# Mutating a minibinder against an OsmC family protein

The target was an OsmC family protein from Actinomycetes.

Target sequence: MAELRIERTGSHEFTAHNARGAAVRIGRVGAEGSFTPGELLQLAAAGCAAVTVEELVVRRSGEDAPFVATAGNDRRPGSHEYDALHVALDVDLSSLDAAARERVAAAMRTAVERECTVSRTIEKGTPVTLGIATGGPDAAPSEPEAVPAGE

Starting binder sequence: MSFFSRAFGGRPHPVLALSFEKGKKMNIYVFDFDGDNDDDNAARIASMPPSARRWFLRFLRRRLRQ

The two are predicted to dock like this:
Amino acid sequence: MAELRIERTGSHEFTAHNARGAAVRIGRVGAEGSFTPGELLQLAAAGCAAVTVEELVVRRSGEDAPFVATAGNDRRPGSHEYDALHVALDVDLSSLDAAARERVAAAMRTAVERECTVSRTIEKGTPVTLGIATGGPDAAPSEPEAVPAGE
Amino acid sequence: MSFFSRAFGGRPHPVLALSFEKGKKMNIYVFDFDGDNDDDNAARIASMPPSARRWFLRFLRRRLRQ
Repeated sequence: MAELRIERTGSHEFTAHNARGAAVRIGRVGAEGSFTPGELLQLAAAGCAAVTVEELVVRRSGEDAPFVATAGNDRRPGSHEYDALHVALDVDLSSLDAAARERVAAAMRTAVERECTVSRTIEKGTPVTLGIATGGPDAAPSEPEAVPAGE
Repeated sequence: MSFFSRAFGGRPHPVLALSFEKGKKMNIYVFDFDGDNDDDNAARIASMPPSARRWFLRFLRRRLRQ
């Protein structure tokens, strides 16, 4: 299983690459040219839904049918968590009659409900673990502390 | 002419809206903004939880400006 990694590439900037030539820049709110981690979470939800239903749309409306996914969130001011994430999949199916549009929309709903990994992972609340490794092998001792532990 | 018809240029336009609220199952809402079902679409929007409804209405207003 290939791991994903990010490396710090500047002040408030981290860069990730995958093995397929994709790259993304990750930064804090206000950093130019990068996404925040929260924006990436929202884009993961929107992208998962969009990718999950893409073939259903293209097969019915052709390769050139407009297809947009929009993401958003609710968050109380100052909170470090989202109270909600929202996605709208916006698909031009005007080439189909109403019965066909209804069938495609129902198929899209079922596909997202059953097959969207990101949506199901978010809904489940899958735990995240954090490991912190400090220092290297045989590294010089850290600066001594003047205040003993236990004070 | 309805607000929903203007937001999508009067063309039939299915929209799936997803909402992931903390501690709740994912909700999926299906709309078809075809100009003939505005009452049904309005009722469906009114039935959404307040946070999802507020966000979705902002999304529709943004589409209107495009």

All structures and changes in binding described here were predicted by computation, and none was measured.

## The first strand and the third helix

Candidate 1 carried A17F, in the binder's first strand, and computed binding went up relative to the starting design. Alanine had only grazed target V87 and A88, whereas phenylalanine packed against both and reached target H86 as well. The aromatic ring probably covered a patch of the target's strand that a methyl group was too small to bury. Binder W55 lost its contact with target V87 in the exchange. A17F was kept, and this candidate became the running best.

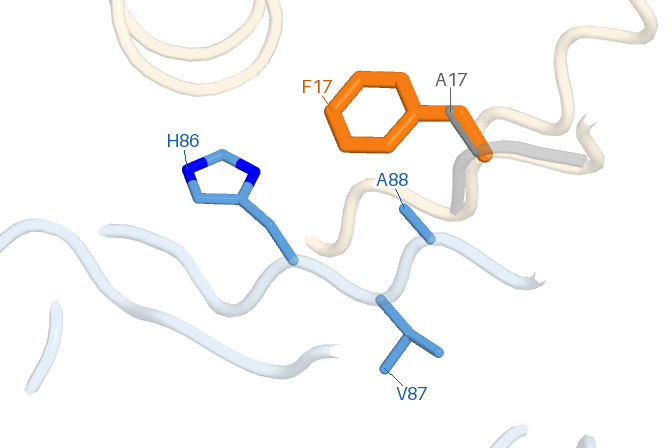
A17F beside target H86, V87 and A88, with the old side chain in gray, the new one in orange and the target's residues in blue. Throughout, dashed lines are the polar contacts of just the one model drawn; the discussion ignores those that don't recur across predictions.

Candidate 2 combined L18A in the first strand with S51R in the third helix, and the modelled interaction got much weaker. L18 had made a backbone hydrogen bond to target V87 and rested its side chain on target V112, while S51 had hydrogen-bonded to target D74. The variant could not be placed reliably on the target, so its contacts were unknown. Alanine may have left a hydrophobic gap, or arginine may have been too long for the serine's site, but the two effects could not be separated. Neither mutation was kept.

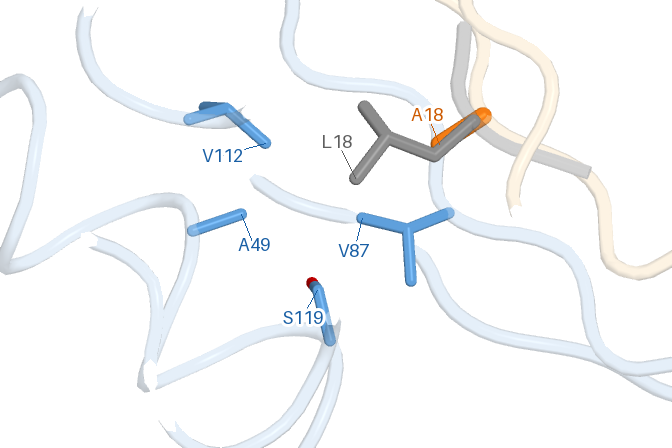
L18A, superimposed on the earlier design's pose, among target A49, V87, V112 and S119.

With L16S, in the first strand of candidate 3, computed binding went down. Leucine had packed against L89 on the target's strand and against the target's helical residues M108 and R109. Serine preserved the backbone hydrogen bond and the packing with L89 but no longer reached the helix. Elsewhere, binder M26 gained a contact with target E113, and binder V30 lost its contact with target R109. A short polar side chain apparently could not replace a hydrophobic one spanning strand and helix, and the running best retained leucine.

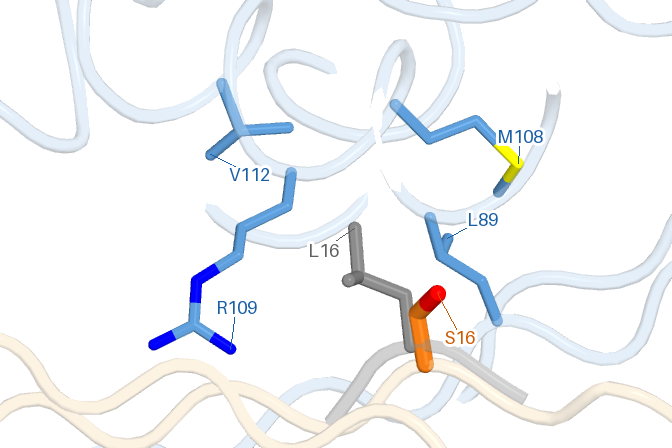
L16S with target L89, M108, R109 and V112.

Candidate 4 introduced S19F into the same strand, and computed binding fell sharply. Serine had hydrogen-bonded to target H86, and with phenylalanine there was no dependable model of the complex. Phenylalanine has no hydroxyl and needs far more room, so the lost bond, crowding or both could have been responsible. The mutation was discarded.

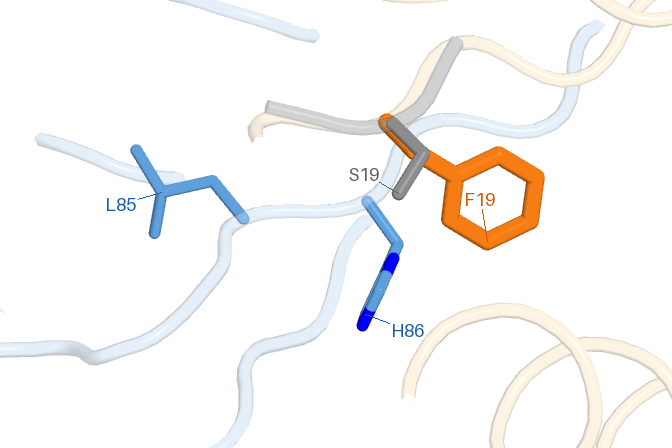
S19F, overlaid on the earlier design's pose, next to target L85 and H86.

E21Y, farther along the first strand, made the modelled interaction of candidate 5 much weaker. Glutamate had only brushed target D83 and A84, yet the tyrosine variant had no convincing bound arrangement. Those sparse contacts did not explain so large a loss. The running best kept E21.

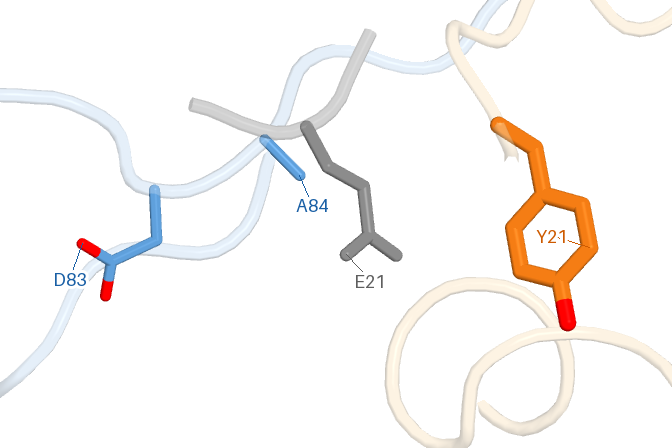
E21Y, placed on the earlier design's pose, near target D83 and A84.

Candidate 6 paired F17W in the first strand with W55S in the third helix, and the modelled interaction weakened. Tryptophan at position 17 still lay against target H86 and A88 but lacked the phenylalanine's contact with V87. Binder W55 had covered target T70, A71, G72, H86 and A88; serine packed only against H86, although it formed hydrogen bonds to target D74 and H86. The backbone bond from binder P14 to target V91 also disappeared, as did the packing of binder P12 on target S94 and of binder V30 on target R109. The new polar bonds may have been poor compensation for a broad aromatic surface, but F17W could also have contributed. Both mutations were dropped.

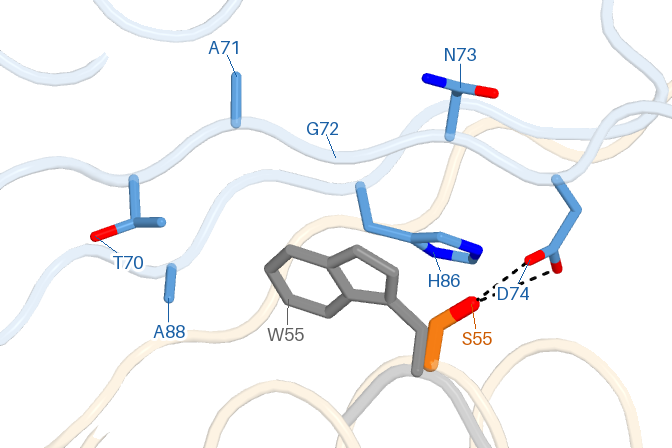
W55S with target T70, A71, G72, N73, D74, H86 and A88.

## The second helix

Candidate 7 made the conservative mutation R44K in the binder's second helix, and computed binding rose. Neither arginine nor lysine, both positively charged, had a lasting contact with the target. The differences appeared around the beginning of the first strand, where binder H13 and V15 gained backbone hydrogen bonds to target V91 and L89, respectively. Binder P12 moved from target S94 and R101 to target P66, and H13 stopped packing against target D90. An indirect effect on how the strand sat was possible, but the contacts did not reveal how position 44 would cause it. The candidate became the running best, carrying A17F and R44K.

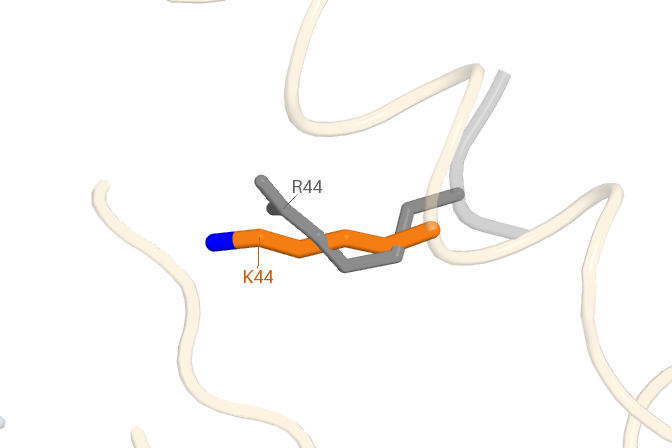
R44K on the binder, with no target residue near enough to be drawn.

## The first strand and the loop after it

In candidate 8, the adjacent strand mutations S19F and F20W sent computed binding far down. S19 had supplied the hydrogen bond to target H86, and F20 had paired its backbone with target L85 while packing against target L85, S119 and I122. No trustworthy pose emerged for the variant. Because S19F alone had been similarly damaging, it may have accounted for the result, leaving the effect of tryptophan at position 20 unresolved. The running best was unchanged.

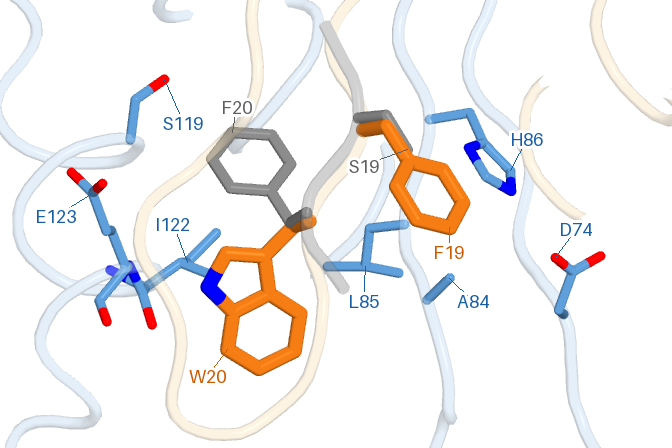
S19F and F20W, superimposed on the earlier design's pose, with target D74, A84, L85, H86, S119, I122 and E123.

Candidate 9 carried L18S alone, and its modelled interaction was much weaker. Serine maintained the backbone hydrogen bond to target V87 but lost the leucine's packing against target V112. The beginning of the strand rearranged too: the contacts that binder P12, H13 and V15 had gained with R44K vanished, while binder P14 bonded to the backbone of target V91 and touched target L93. Binder D34 also gained a salt bridge to target R101. The large drop despite these gains suggested that position 18 needed hydrophobic bulk in addition to backbone pairing, which also fitted the earlier candidate containing L18A. Leucine stayed.

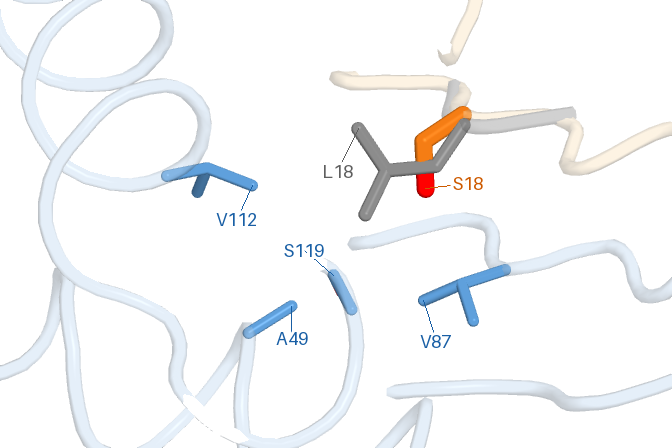
L18S among target A49, V87, V112 and S119.

S19Y, in candidate 10, lowered computed binding steeply. The serine's hydrogen bond to target H86 had belonged to a well-defined complex, whereas the tyrosine variant could not be positioned with confidence. Tyrosine does have a hydroxyl, but holds it at the far end of a large ring. Together with S19F, this pointed to a site with little tolerance for aromatic bulk. The mutation was not carried forward.

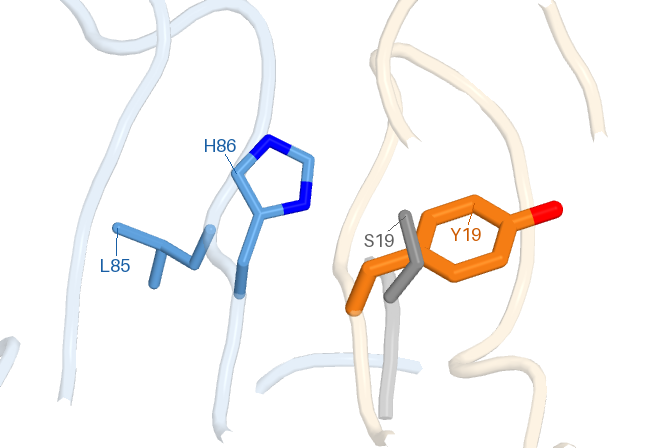
S19Y, overlaid on the earlier design's pose, beside target L85 and H86.

Candidate 11 placed M26R in the loop between the binder's strands, and the modelled interaction became far weaker. Methionine had lain against target S119 and E123, with its backbone hydrogen-bonded to E123. Although arginine might seem a natural partner for that glutamate, the variant yielded no reliable bound structure. Perhaps the site suited a flexible, uncharged side chain that could pack closely without the cost of stripping water from a charge. M26 remained in the running best.

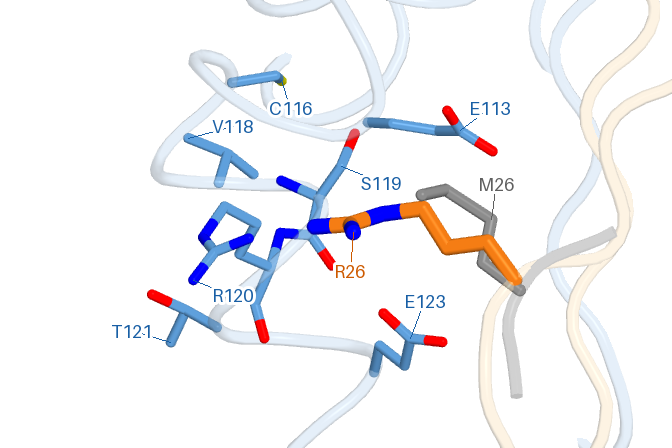
M26R, placed on the earlier design's pose, with nearby target residues including E113, S119 and E123.

## The two strands and the third helix

Candidate 12 brought P14V and L16I together in the first strand, and computed binding went up by a large margin. In the running best, P14 had merely packed against target D90. Valine formed a backbone hydrogen bond with target V91 and nestled against target L93, R101 and A105. Isoleucine at position 16 kept the backbone bond to target L89 and the packing on L89 and M108, though it lost target R109.

The preceding loop shifted as well. Binder R11 gained a salt bridge to target D92, and binder P12 left target P66 to make backbone bonds with target L93 and S94. The backbone bonds from binder H13 to target V91 and from binder V15 to target L89 were lost. Valine has the backbone NH that proline lacks, and both new residues are beta-branched and favor strands, so more regular strand pairing was a plausible explanation. Neither mutation was tested alone, and both entered the new running best.

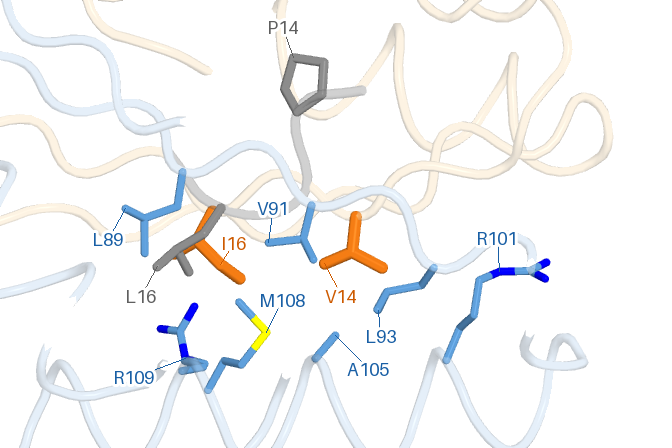
P14V and L16I with target L89, V91, L93, R101, A105, M108 and R109.

I28Q, in the second strand of candidate 13, left the modelled interaction much weaker. Isoleucine had packed against R109 and E113 on the target's helical surface, and its backbone had hydrogen-bonded to R109. Glutamine retained only the packing against R109. Both target residues have nonpolar stretches beneath their charged tips, and the branched hydrophobic side chain probably fitted these better while holding its own backbone in place. The running best kept I28.

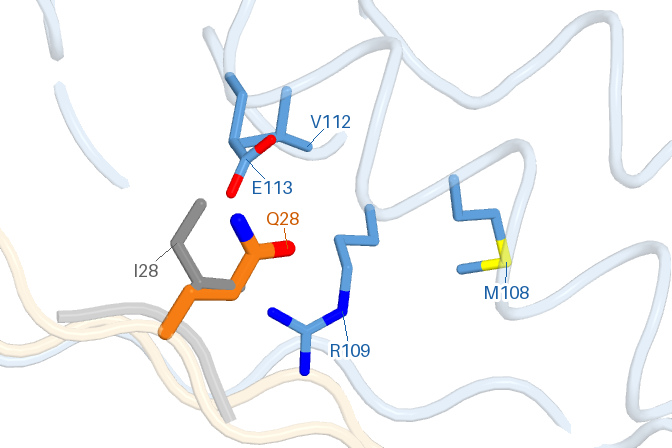
I28Q facing target M108, R109, V112 and E113.

Candidate 14 reversed an earlier mutation with F17A, and computed binding declined. The ring's packing against target H86, V87 and A88 gave way to glancing contact with V87 and A88. Binder W55 regained target V87, while binder K22 stopped packing against target D83. The reversal suggested that the ring's coverage still mattered after the strand had been altered nearby, and F17 stayed.

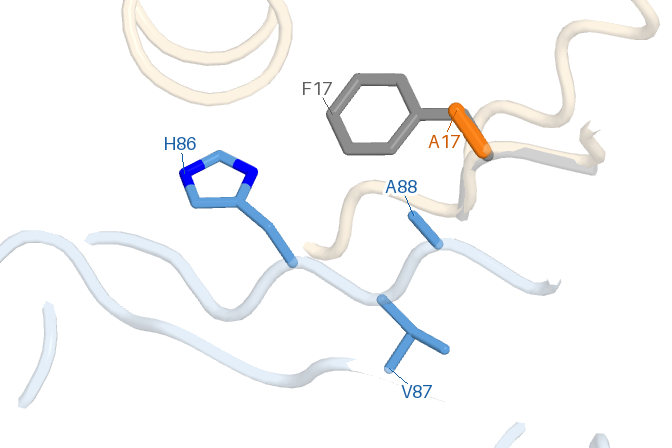
F17A beside target H86, V87 and A88.

Candidate 15 applied S19F to the current running best, and the modelled interaction again weakened greatly. Serine had still been hydrogen-bonded to target H86, and phenylalanine once more left the binder without a credible placement. The changes at positions 14 and 16 evidently did not make an aromatic residue acceptable here. Serine was retained.

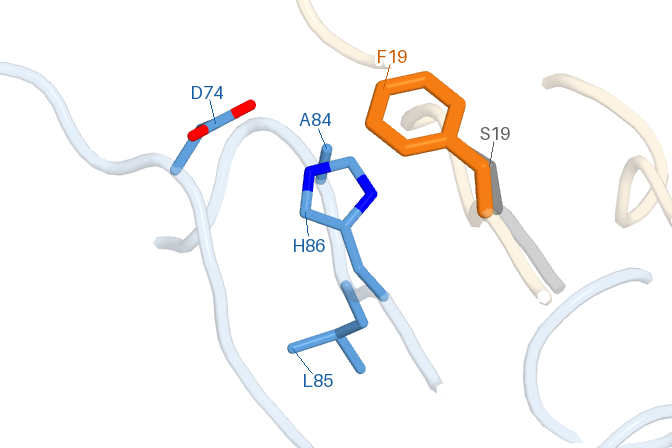
S19F, superimposed on the earlier design's pose, with target D74, A84, L85 and H86.

With A52L in the third helix, candidate 16 showed a large fall in computed binding. Alanine had scarcely reached target H86, and leucine did pack against it. Elsewhere, however, binder P12 lost its backbone bond to target L93, binder K22 its packing on target D83, and binder M26 its packing on target E123. The larger side chain may have acted as a wedge, adding a local contact while loosening both ends of the paired strand. It was not kept.

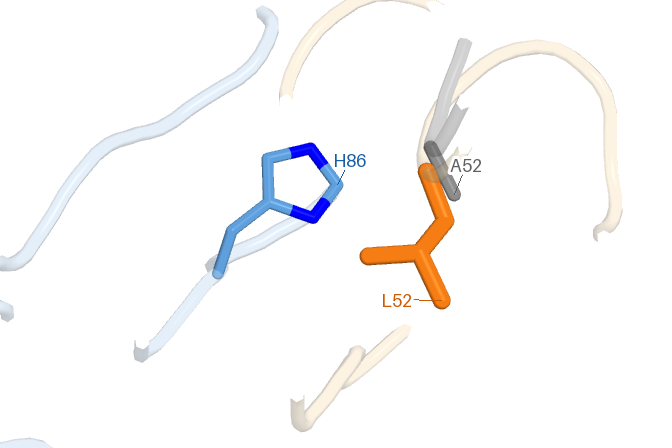
A52L next to target H86.

## The interface as a whole

The best design overall was candidate 12, which carried P14V, L16I, A17F and R44K. Its modelled interaction was much stronger than that of the starting design, and its interface was predicted with confidence.

Final binder sequence: MSFFSRAFGGRPHVVIFLSFEKGKKMNIYVFDFDGDNDDDNAAKIASMPPSARRWFLRFLRRRLRQ

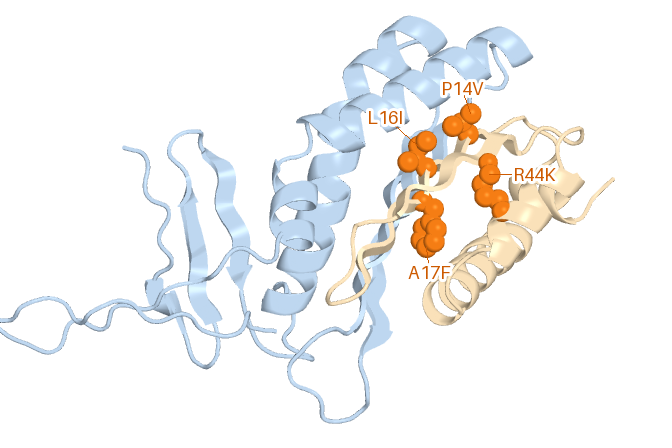
The final complex, with the target in pale blue, the binder in pale orange and the side chains that differ from the start as orange spheres.

The predictions favored a binder strand running alongside the target's strand, with the backbones of binder positions 14, 16, 18 and 20 bonded to target V91, L89, V87 and L85. In the best design these positions held valine, isoleucine, leucine and phenylalanine, whose hydrophobic side chains reached toward the target's helices. Serine at 16 or 18 lowered computed binding even with its backbone bond intact, while V14 and I16 were supported only as a pair. On the strand's other face, the predictions preferred phenylalanine to alanine at 17 and a small, hydrogen-bonding serine at 19.

Around that strand, the favored design kept hydrophobic M26 and I28 against the target's helical surface and aromatic W55 and F59 over its strands. Modelled salt bridges joined binder R11, K22 and R63 to target D92, E81 and D90, respectively, and binder D32 and D34 to target R101, although none of those binder residues was mutated. Lysine at 44 and glutamate at 21 were preferred for reasons the contacts left unclear.

On the binder, the predictions argued against aromatic residues at 19, tyrosine at 21, arginine at 26, glutamine at 28 and leucine at 52. Overall, they favored continuous strand pairing backed by hydrophobic packing, with small side chains at binder positions 19 and 52 beside target H86.